# Tuning an antibody against glycine cleavage system H protein

The target is glycine cleavage system H protein: MGVVRGCEVPEDLLYNIDNNVWIRKESDGTATVGLTSYACSLAGQIVSYTPKKVGKAVKKDKSCATVESGKWVGPAKTPVSGEVVATNDAVAAKPGLINEDPYGEGWLVKIKPDDWDGETGDLKTGGDALAAFEAKMDSDGFGGC

The starting binder is an antibody Fv: VH: QVQLVQSGAEVKKPGSSVKVSCKASGGDFDNLAFSWVRQAPGQGLEWMGWILIEPGGANYAQKFQGRVIITADESSNTAYMELNSLKSEDTAVYYCAKILYVEIPGIPWFRLVALDIWGQGTMVTVSS VL: DIVLTQTPLSLPVSLGDQASISCRSSQSLLDDDGDTYLHWYLQKPGQSPKLLIYKVSNRYSGVPDRFSGSGSGTDFTLKISRVEAEDLGVYFCSQSINIRVQTFGAGTKLELK

In silico complex, binder last:
């Protein structure tokens, strides 16, 4: 488990650093998308979660879910293009799971990727992700989780 | 420069529905967010709800929850407000307005600030 | 809901006068981001509202510098240093501290004596 300024950053995930999201390819060929703990720290307590419907096509860097905190609203931008194949009923029932367990039970959508190899080249992982998040926190003026 | 042009005046009977359109030009429609505000004759302004075009999603004032539906059609750059089960007290001018927002550093999210560009308004008269 | 109370409801003036309009909020409009979410609109006769001032004191693009806003917490003031004929109409304050609920004051009509 990597940590950057008190924010957890699992080293085995792929990250879009600028959009502050993670993605994990599953053994069945689907991919799971969620917010980072850093994104959750910026957003505050999440109170609303509206994913794209199962069957909906989404494009890389476009919204796969709308998330709202008490003051902020915006997209979770998918790191890859594909079809939404699952949404999270547990998060629908309790949006705060995103804050409590962003890398586990707080996942947002599962996507069947259109072109995983062609679209993941700009994503970061491992030590490169940790270094990129630290640089991003400097640029954002963020002191820590 | 974003401009908002609304559909024309309507006369409706109680119990019917109205759907007002708001066509946007001069901006990137995907990056826009809209509020709907109404004004009864001689009265003040009343906020009804808002919509984000991207990523999608609408939010409604409690008073209108269950009666109002706010949608958008990206192919025509048009936002819509539909008000159902009309009553005489729904007689008003209905405005669409673009939301001025700020982004938070570090995530592509935003906070609604104010309403900076307004449509010309649509008079809806509900009479028996 | 947050209630905004404007005073006066009617403000008769002569052209060239200074005008001052008050808005009071039932709750603080200061956010934990350090900004205060109180805004001012002008609705001229027969027209849509137009944004004048956002976040207490920031003039929107194209708004003349004779308009200024001030205040903090729950008490806010819009001032017009020298009223011109184009400034006549109804002024509304508005708040957006909670993104799920926006509210407006009842309005202040600026009119000629």
């Amino acid at each position: 488990m990597g940590v950057v300024r008190g924010c957890e950053v699992p080293e085995d995930l792929l990250y879009n650093i600028d959009n502050n999201v993670w993605i994990r390819k599953e053994s069945d060929g689907t991919a799971t998308v969620g917010l980072t703990s850093y994104a959750c720290s910026l957003a505050g307590q999440i109170v609303s979660y509206t994913p794209k419907k199962v069957g909906k096509a989404v494009k890389k860097d476009k919204s796969c879910a709308t998330v709202e905190s008490g003051k902020w609203v915006g997209p979770a931008k998918t790191p890859v293009s594909g079809e939404v194949v699952a949404t999270n009923d547990a998060v629908a029932a309790k949006p705060g799971l995103i804050n409590e367990d962003p890398y586990g039970e707080g996942w947002l959508v599962k996507i069947k990727p259109d072109d995983w190899d062609g679209e993941t080249g700009d994503l970061k992982t491992g030590g490169d992700a940790l270094a990129a998040f630290e640089a991003k926190m400097d640029s954002d003026g963020f002191g820590g989780c | 420069q974003v401009q908002l042009v609304q559909s024309g005046a309507e006369v409706k009977k109680p119990g019917s529905s109205v759907k007002v359109s708001c066509k946007a030009s001069g901006g990137d429609f995907d990056n826009l967010a809209f509020s709907w505000v109404r004004q009864a004759p001689g009265q003040g302004l009343e906020w009804m709800g808002w919509i984000l075009i991207e990523p999608g999603g609408a939010n409604y004032a409690q008073k209108f929850q269950g009666r109002v539906i706010i949608t958008a059609d990206e192919s025509s750059n048009t936002a819509y407000m539909e008000l159902n089960s009309l009553k005489s007290e729904d007689t008003a001018v209905y405005y669409c307005a673009k939301i001025l927002y700020v982004e938070i550093p570090g995530i592509p999210w935003f906070r609604l600030v104010a309403l900076d560009i307004w449509g010309q308004g649509t008079m809806v008269t509900v009479s028996s | 809901d947050i209630v905004l109370t404007q005073t006066p409801l009617s403000l008769p003036v002569s052209l060239g006068d200074q005008a001052s309009i008050s808005c009071r909020s039932s709750q603080s409009l200061l956010d934990d981001d350090g900004d205060t979410y109180l805004h001012w609109y002008l609705q001229k006769p027969g027209q849509s509202p137009k944004l004048l001032i956002y976040k207490v004191s920031n003039r929107y693009s194209g708004v003349p510098d004779r308009f200024s806003g001030s205040g903090s917490g729950t008490d806010f003031t819009l001032k017009i240093s020298r009223v011109e004929a184009e400034d006549l109409g109804v002024y509304f304050c508005s708040q957006s501290i909670n993104i799920r609920v926006q509210t407006f004051g009842a309005g202040t009509k600026l009119e000629l004596k």

The site includes target strand residues T66 to E68 and V73 to P75, the K71/W72 loop between them, and helical residues L42, A43 and K136. Numbering is sequential along each chain. Antibody residues are marked heavy or light, and all others are the target's. Each mutation's effect is inferred from structure prediction, so structures and outcomes alike are computed, not measured.

## Heavy G106L/F110D and light I99Y

Problem: In CDR-H3, heavy G106 makes backbone hydrogen bonds to N20 and K136, and heavy F110 pairs backbones with V73 and rests against it. In CDR-L3, light I99 contacts E68 and K71 to V73. Is this candidate likely to harm binding?

Solution: Yes, predicted binding is far worse, so the start remains the running best. No reliable pose emerges to show which mutation is responsible.

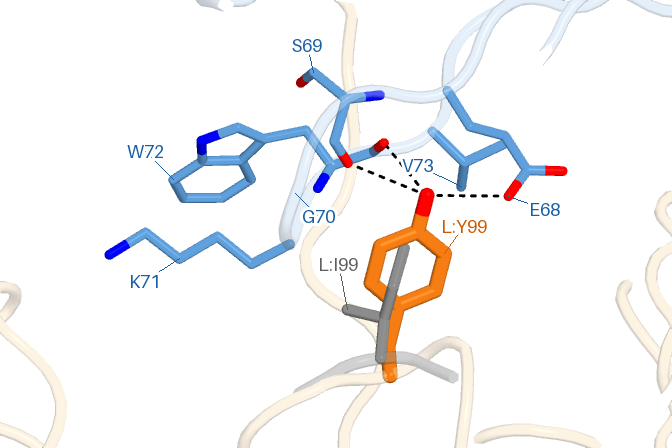
Light I99Y beside target E68 to V73, with the old side chain gray, the new one orange and the target blue. Each close-up shows one of several predicted models, with close polar atoms joined by dashes; the text goes by what most predictions agree on, which may be fewer bonds.

## Heavy I104H/W109F

Problem: In CDR-H3, heavy I104 touches L42 and W72. Heavy W109 nestles among L35, A43, V67 and W72 to P75, hydrogen-bonding to the P75 backbone. Say whether these mutations help or hurt.

Solution: They help predicted binding and become the running best. Heavy H104 keeps both partners, heavy F109 gives up only L35 and the hydrogen bond, and heavy I107 gains A43. The smaller ring may seat better in this largely nonpolar pocket, though either mutation could be responsible.

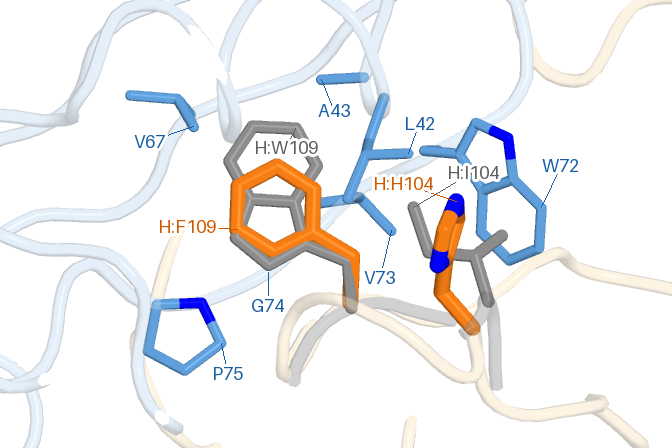
Heavy W109F/I104H with target L42, A43, V67 and W72 to P75.

## Heavy P55I/F110Y

Problem: In CDR-H2, heavy P55 touches S63, T66 and P75, and its backbone bonds to K52. Heavy F110 now only pairs backbones with V73. Does this candidate leave affinity intact?

Solution: Yes, predicted affinity is about the same, and the running best stands. Both replacements retain their contacts, probably explaining the tie. Heavy E54 switches its salt bridge from K52 to K77, and light R100 gains a hydrogen bond to S48.

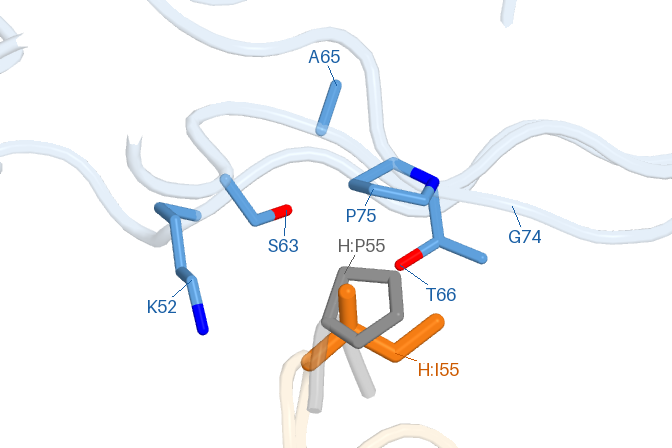
Heavy P55I with target K52, S63, T66 and P75.

## Heavy E54V/P55L/F110Y

Problem: Heavy E54 forms a salt bridge with K52, heavy P55 lies against S63, T66 and P75, and heavy F110 bonds to V73. What would you expect these mutations to do to binding?

Solution: Probably little: the prediction is about level, so none is kept. Heavy V54 has no lasting contact, heavy L55 covers T66 and V73 to P75, and heavy Y110 keeps the backbone bond. The salt bridge seems dispensable, unless the leucine compensates.

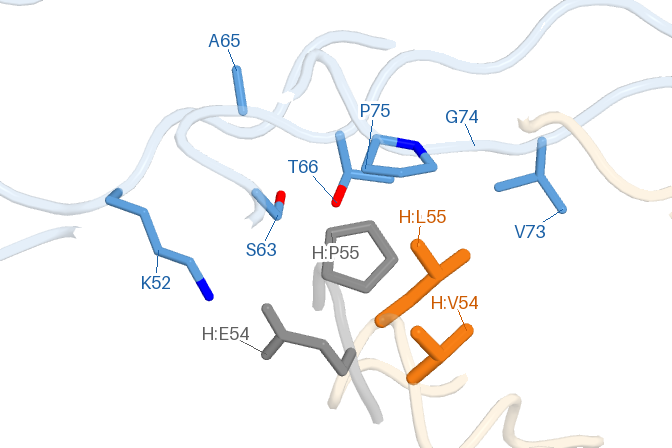
Heavy P55L/E54V with target K52, T66 and V73 to P75.

## Heavy P55I/F110M

Problem: Heavy P55 reaches K52, S63, T66 and P75, while the heavy F110 ring has no close partner. Should you worry about these replacements?

Solution: No, modelled binding hardly moves, and the running best stays. Heavy I55 touches only T66, and heavy E54 loses K52. Heavy M110 still pairs with V73, plausibly because a backbone bond needs no ring.

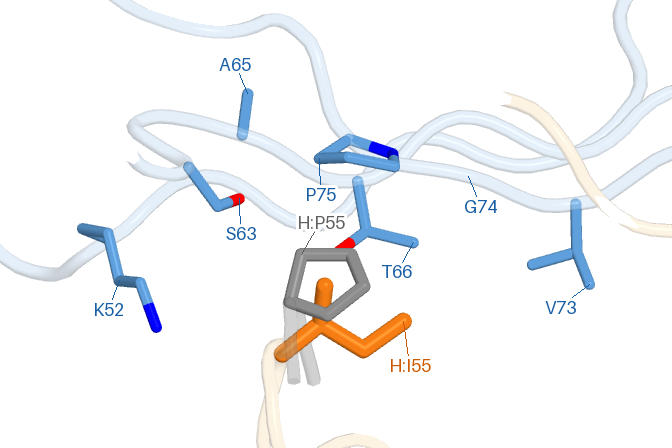
Heavy P55I with target K52, T66 and P75.

## Heavy H104Y and light R100K

Problem: Heavy H104 leans on L42 and W72. In CDR-L3, light R100 touches V47 and forms a salt bridge with E68. Is this pair likely to be harmful?

Solution: Yes, predicted binding is worse, and the pair is dropped. Heavy Y104 keeps both partners, and light K100 holds E68 but loses V47. Heavy P55 leaves S63, while heavy E74 gains a salt bridge to K52. These small shifts do not clearly explain the decline.

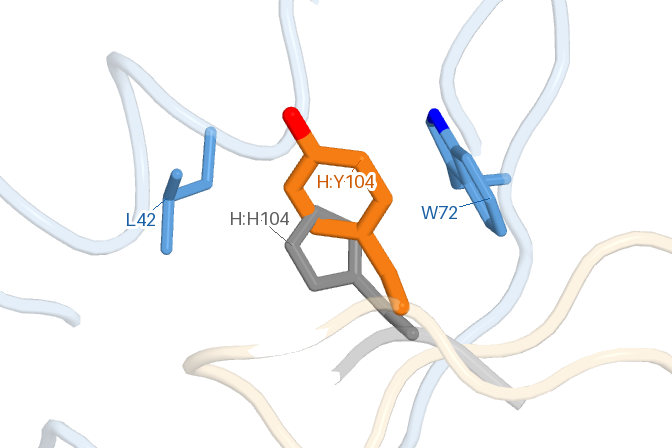
Heavy H104Y with target L42 and W72.

## Heavy L52F/L112F

Problem: Heavy L52 in CDR-H2 rests on V73, which heavy L112 in CDR-H3 only grazes. Do two phenylalanines help or hurt?

Solution: Neither, by prediction, so the running best holds. Heavy F52 still meets V73, and heavy F112 merely brushes K71. Nearby, heavy P55 trades S63 for G74, and heavy E54 loses K52. The larger side chains apparently find little extra surface to cover.

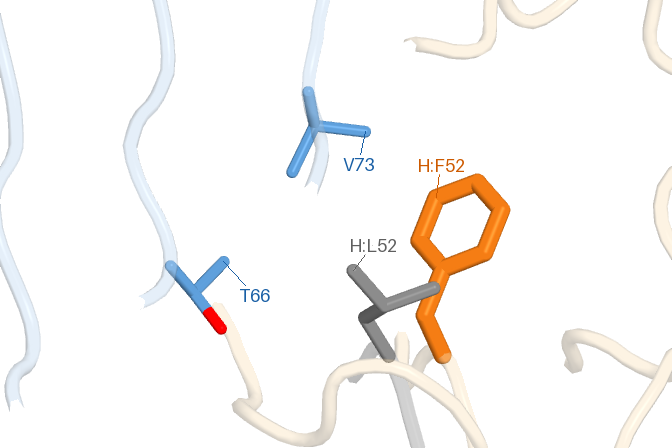
Heavy L52F with target T66 and V73.

## Heavy G56A/F109R

Problem: Heavy G56 in CDR-H2 makes a backbone bond to T66, and heavy F109 fills the pocket lined by A43, V67 and W72 to P75. Does affinity survive these mutations?

Solution: No, predicted affinity drops sharply, and both are discarded. Heavy R109 touches only L42 and W72, bonding to the L42 backbone. Heavy A56 loses the T66 bond, and heavy P55 loses K52 and S63. A charged side chain probably suits the nonpolar pocket poorly, though the CDR-H2 losses may contribute.

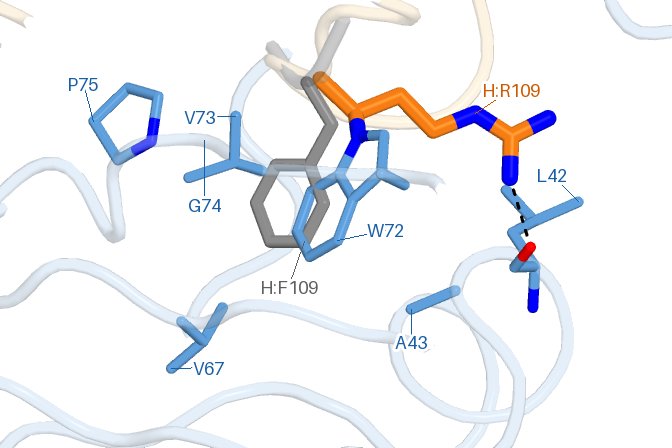
Heavy F109R with target L42, A43, V67 and W72 to P75.

## Heavy P55L/H104N

Problem: Heavy P55 meets K52, S63, T66 and P75, and heavy H104 sits against L42 and W72. What should this candidate do to binding strength?

Solution: Next to nothing, the prediction suggests, so it is not adopted. Heavy L55 trades S63 for G74, and heavy E54 loses K52. Heavy N104 keeps W72 and hydrogen-bonds to the L42 backbone, perhaps making up for the lost ring.

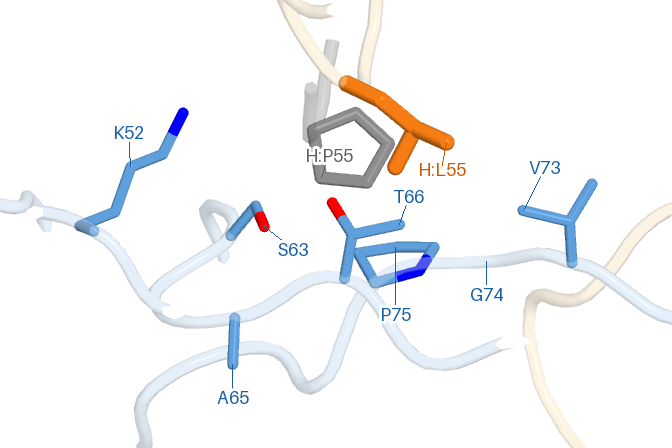
Heavy P55L with target K52, T66, G74 and P75.

## Heavy G56E/G57A/G106A

Problem: The heavy G56 backbone bonds to T66, heavy G57 skims T50, and the heavy G106 backbone bonds to N20 and K136 in the starting model. Is replacing three glycines cause for worry?

Solution: No, predicted binding improves, making this the running best. Heavy E56 keeps T66 and forms a salt bridge with K52, which heavy E54 and P55 release. Heavy A57 makes only glancing contacts. Heavy A106 keeps K136, lacks the N20 bond, and presses against L42 and D140. The added packing, the new charge pair or stiffer loops could each help.

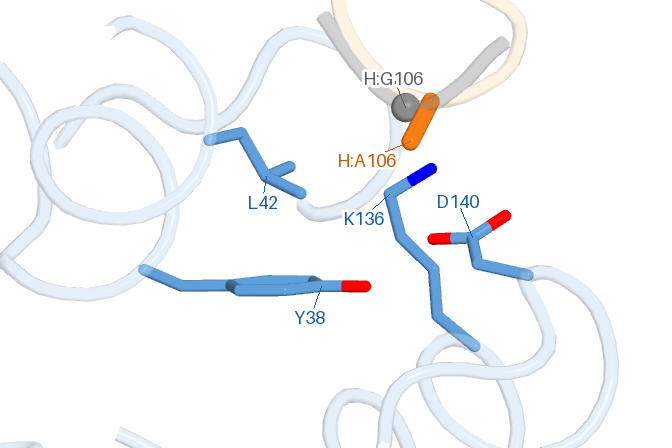
Heavy G106A with target L42, K136 and D140.

## Light N98T/R100H

Problem: In CDR-L3, light N98 just brushes G70, while light R100 touches V47 and pairs its charge with E68. Are these mutations likely to do harm?

Solution: No, they are predicted to be beneficial and join the running best. Light T98 still only brushes G70. Light H100 hydrogen-bonds to E68, light I99 gains contact with E68, and heavy R111 moves near the like-charged K71. The loop may fit more snugly, but the contacts leave the gain largely unexplained.

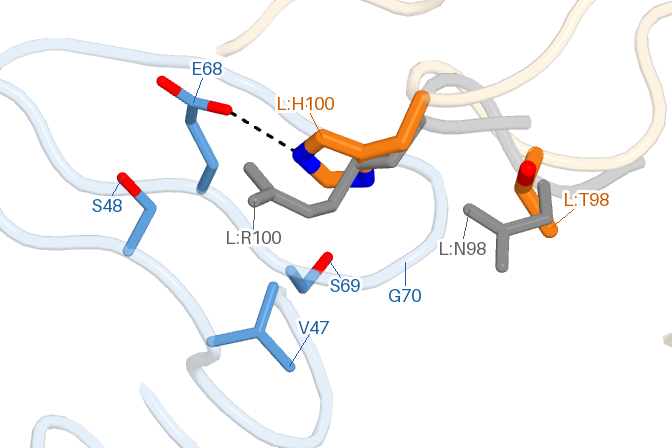
Light R100H/N98T with target V47, E68 and G70.

## Heavy P55L/P108Y/F109L

Problem: Heavy P55 now touches T66, G74 and P75. In CDR-H3, heavy P108 lies on P75 and K77, and heavy F109 occupies its pocket. Say whether this candidate helps or hurts.

Solution: It hurts predicted binding badly and is set aside. Heavy L55 and Y108 keep their partners, but heavy L109 loses V67, V73 and P75. Heavy E56 also loses its T66 bond, and heavy I107 leaves A43. An underfilled pocket is a likely cause, although removing two prolines may also loosen the loops.

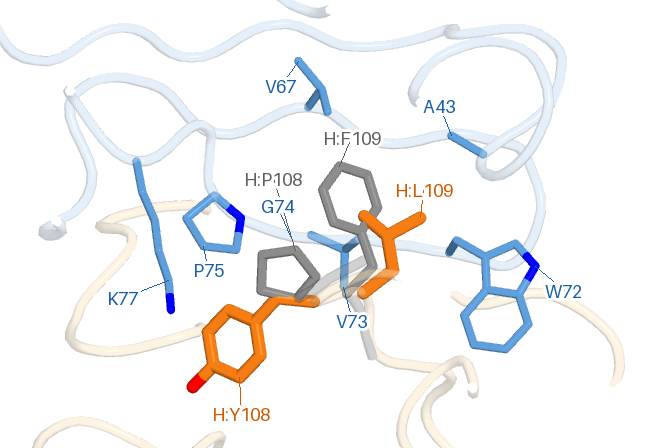
Heavy F109L/P108Y with target A43, V67, W72 to P75 and K77.

## Heavy E56G/F109G/F110Y

Problem: Heavy E56 holds K52 and T66, heavy F109 spans A43, V67 and W72 to P75, and heavy F110 pairs with V73. Is affinity left intact?

Solution: No, computed affinity falls steeply, so the running best remains. Heavy G56 loses steady contact, heavy G109 only skims W72 to G74, and heavy P55 leaves G74 and P75. Heavy Y110 keeps its bond and was tolerated earlier, which points to the two new glycines.

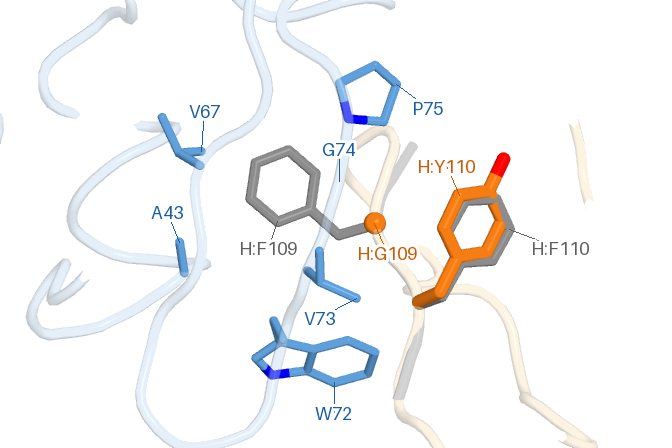
Heavy F109G/F110Y with target A43, V67 and W72 to P75.

## Heavy A106H/F109L and light I99D

Problem: Heavy A106 meets L42, K136 and D140, and heavy F109 sits in its pocket. Light I99 lies along E68 and K71 to V73, pairing backbones with G70. What do you expect from these mutations?

Solution: Predicted binding weakens greatly, and none is kept. Heavy H106 gains hydrogen bonds to D140 but loses L42, heavy L109 loses V67 and P75, and light D99 retains only G70. Light H100 loses its E68 bond. The lost packing probably outweighs the new polar contacts.

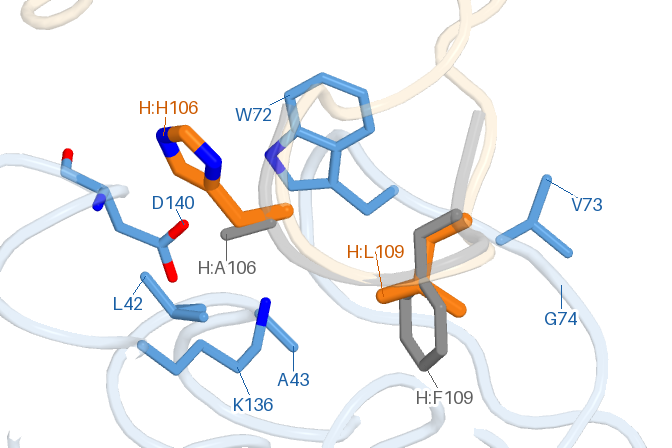
Heavy F109L/A106H with target L42, A43, W72, K136 and D140.

## The resulting design

The overall best carries heavy G56E/G57A/I104H/G106A/W109F and light N98T/R100H. Its modelled interface is confident, and its predicted binding is far better than the start's.

Its sequence is: VH: QVQLVQSGAEVKKPGSSVKVSCKASGGDFDNLAFSWVRQAPGQGLEWMGWILIEPEAANYAQKFQGRVIITADESSNTAYMELNSLKSEDTAVYYCAKILYVEHPAIPFFRLVALDIWGQGTMVTVSS VL: DIVLTQTPLSLPVSLGDQASISCRSSQSLLDDDGDTYLHWYLQKPGQSPKLLIYKVSNRYSGVPDRFSGSGSGTDFTLKISRVEAEDLGVYFCSQSITIHVQTFGAGTKLELK

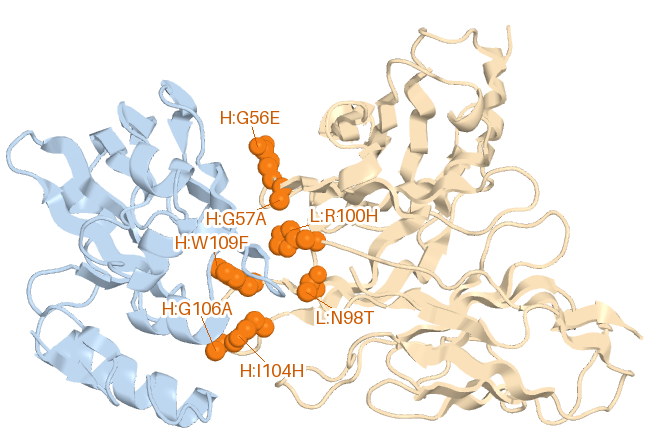
The final complex, with the target pale blue, the binder pale orange and the changed side chains as orange spheres.

## What this target wants

The predictions favor an aromatic ring at heavy 109, filling the pocket between A43, V67 and W72 to P75. Every candidate with leucine, glycine or arginine there fares far worse, though always alongside other mutations. Around it, the best model uses nonpolar heavy W50, L52, I107 and light I99 for packing, and light D31 and D32 to pair with K71.

The favored combinations also supply a small alanine at heavy 106, glutamate at heavy 56 facing K52, and histidines at heavy 104 beside W72 and at light 100 beside E68. Heavy 55 accepts proline, leucine or isoleucine, and heavy 110 keeps its V73 backbone bond as phenylalanine, tyrosine or methionine.

Above all, the predictions argue against emptying or charging the heavy 109 pocket. Less certainly, they discourage bulk at heavy 106, aspartate at heavy 110, tyrosine or aspartate at light 99, and the pairing of heavy Y104 with light K100.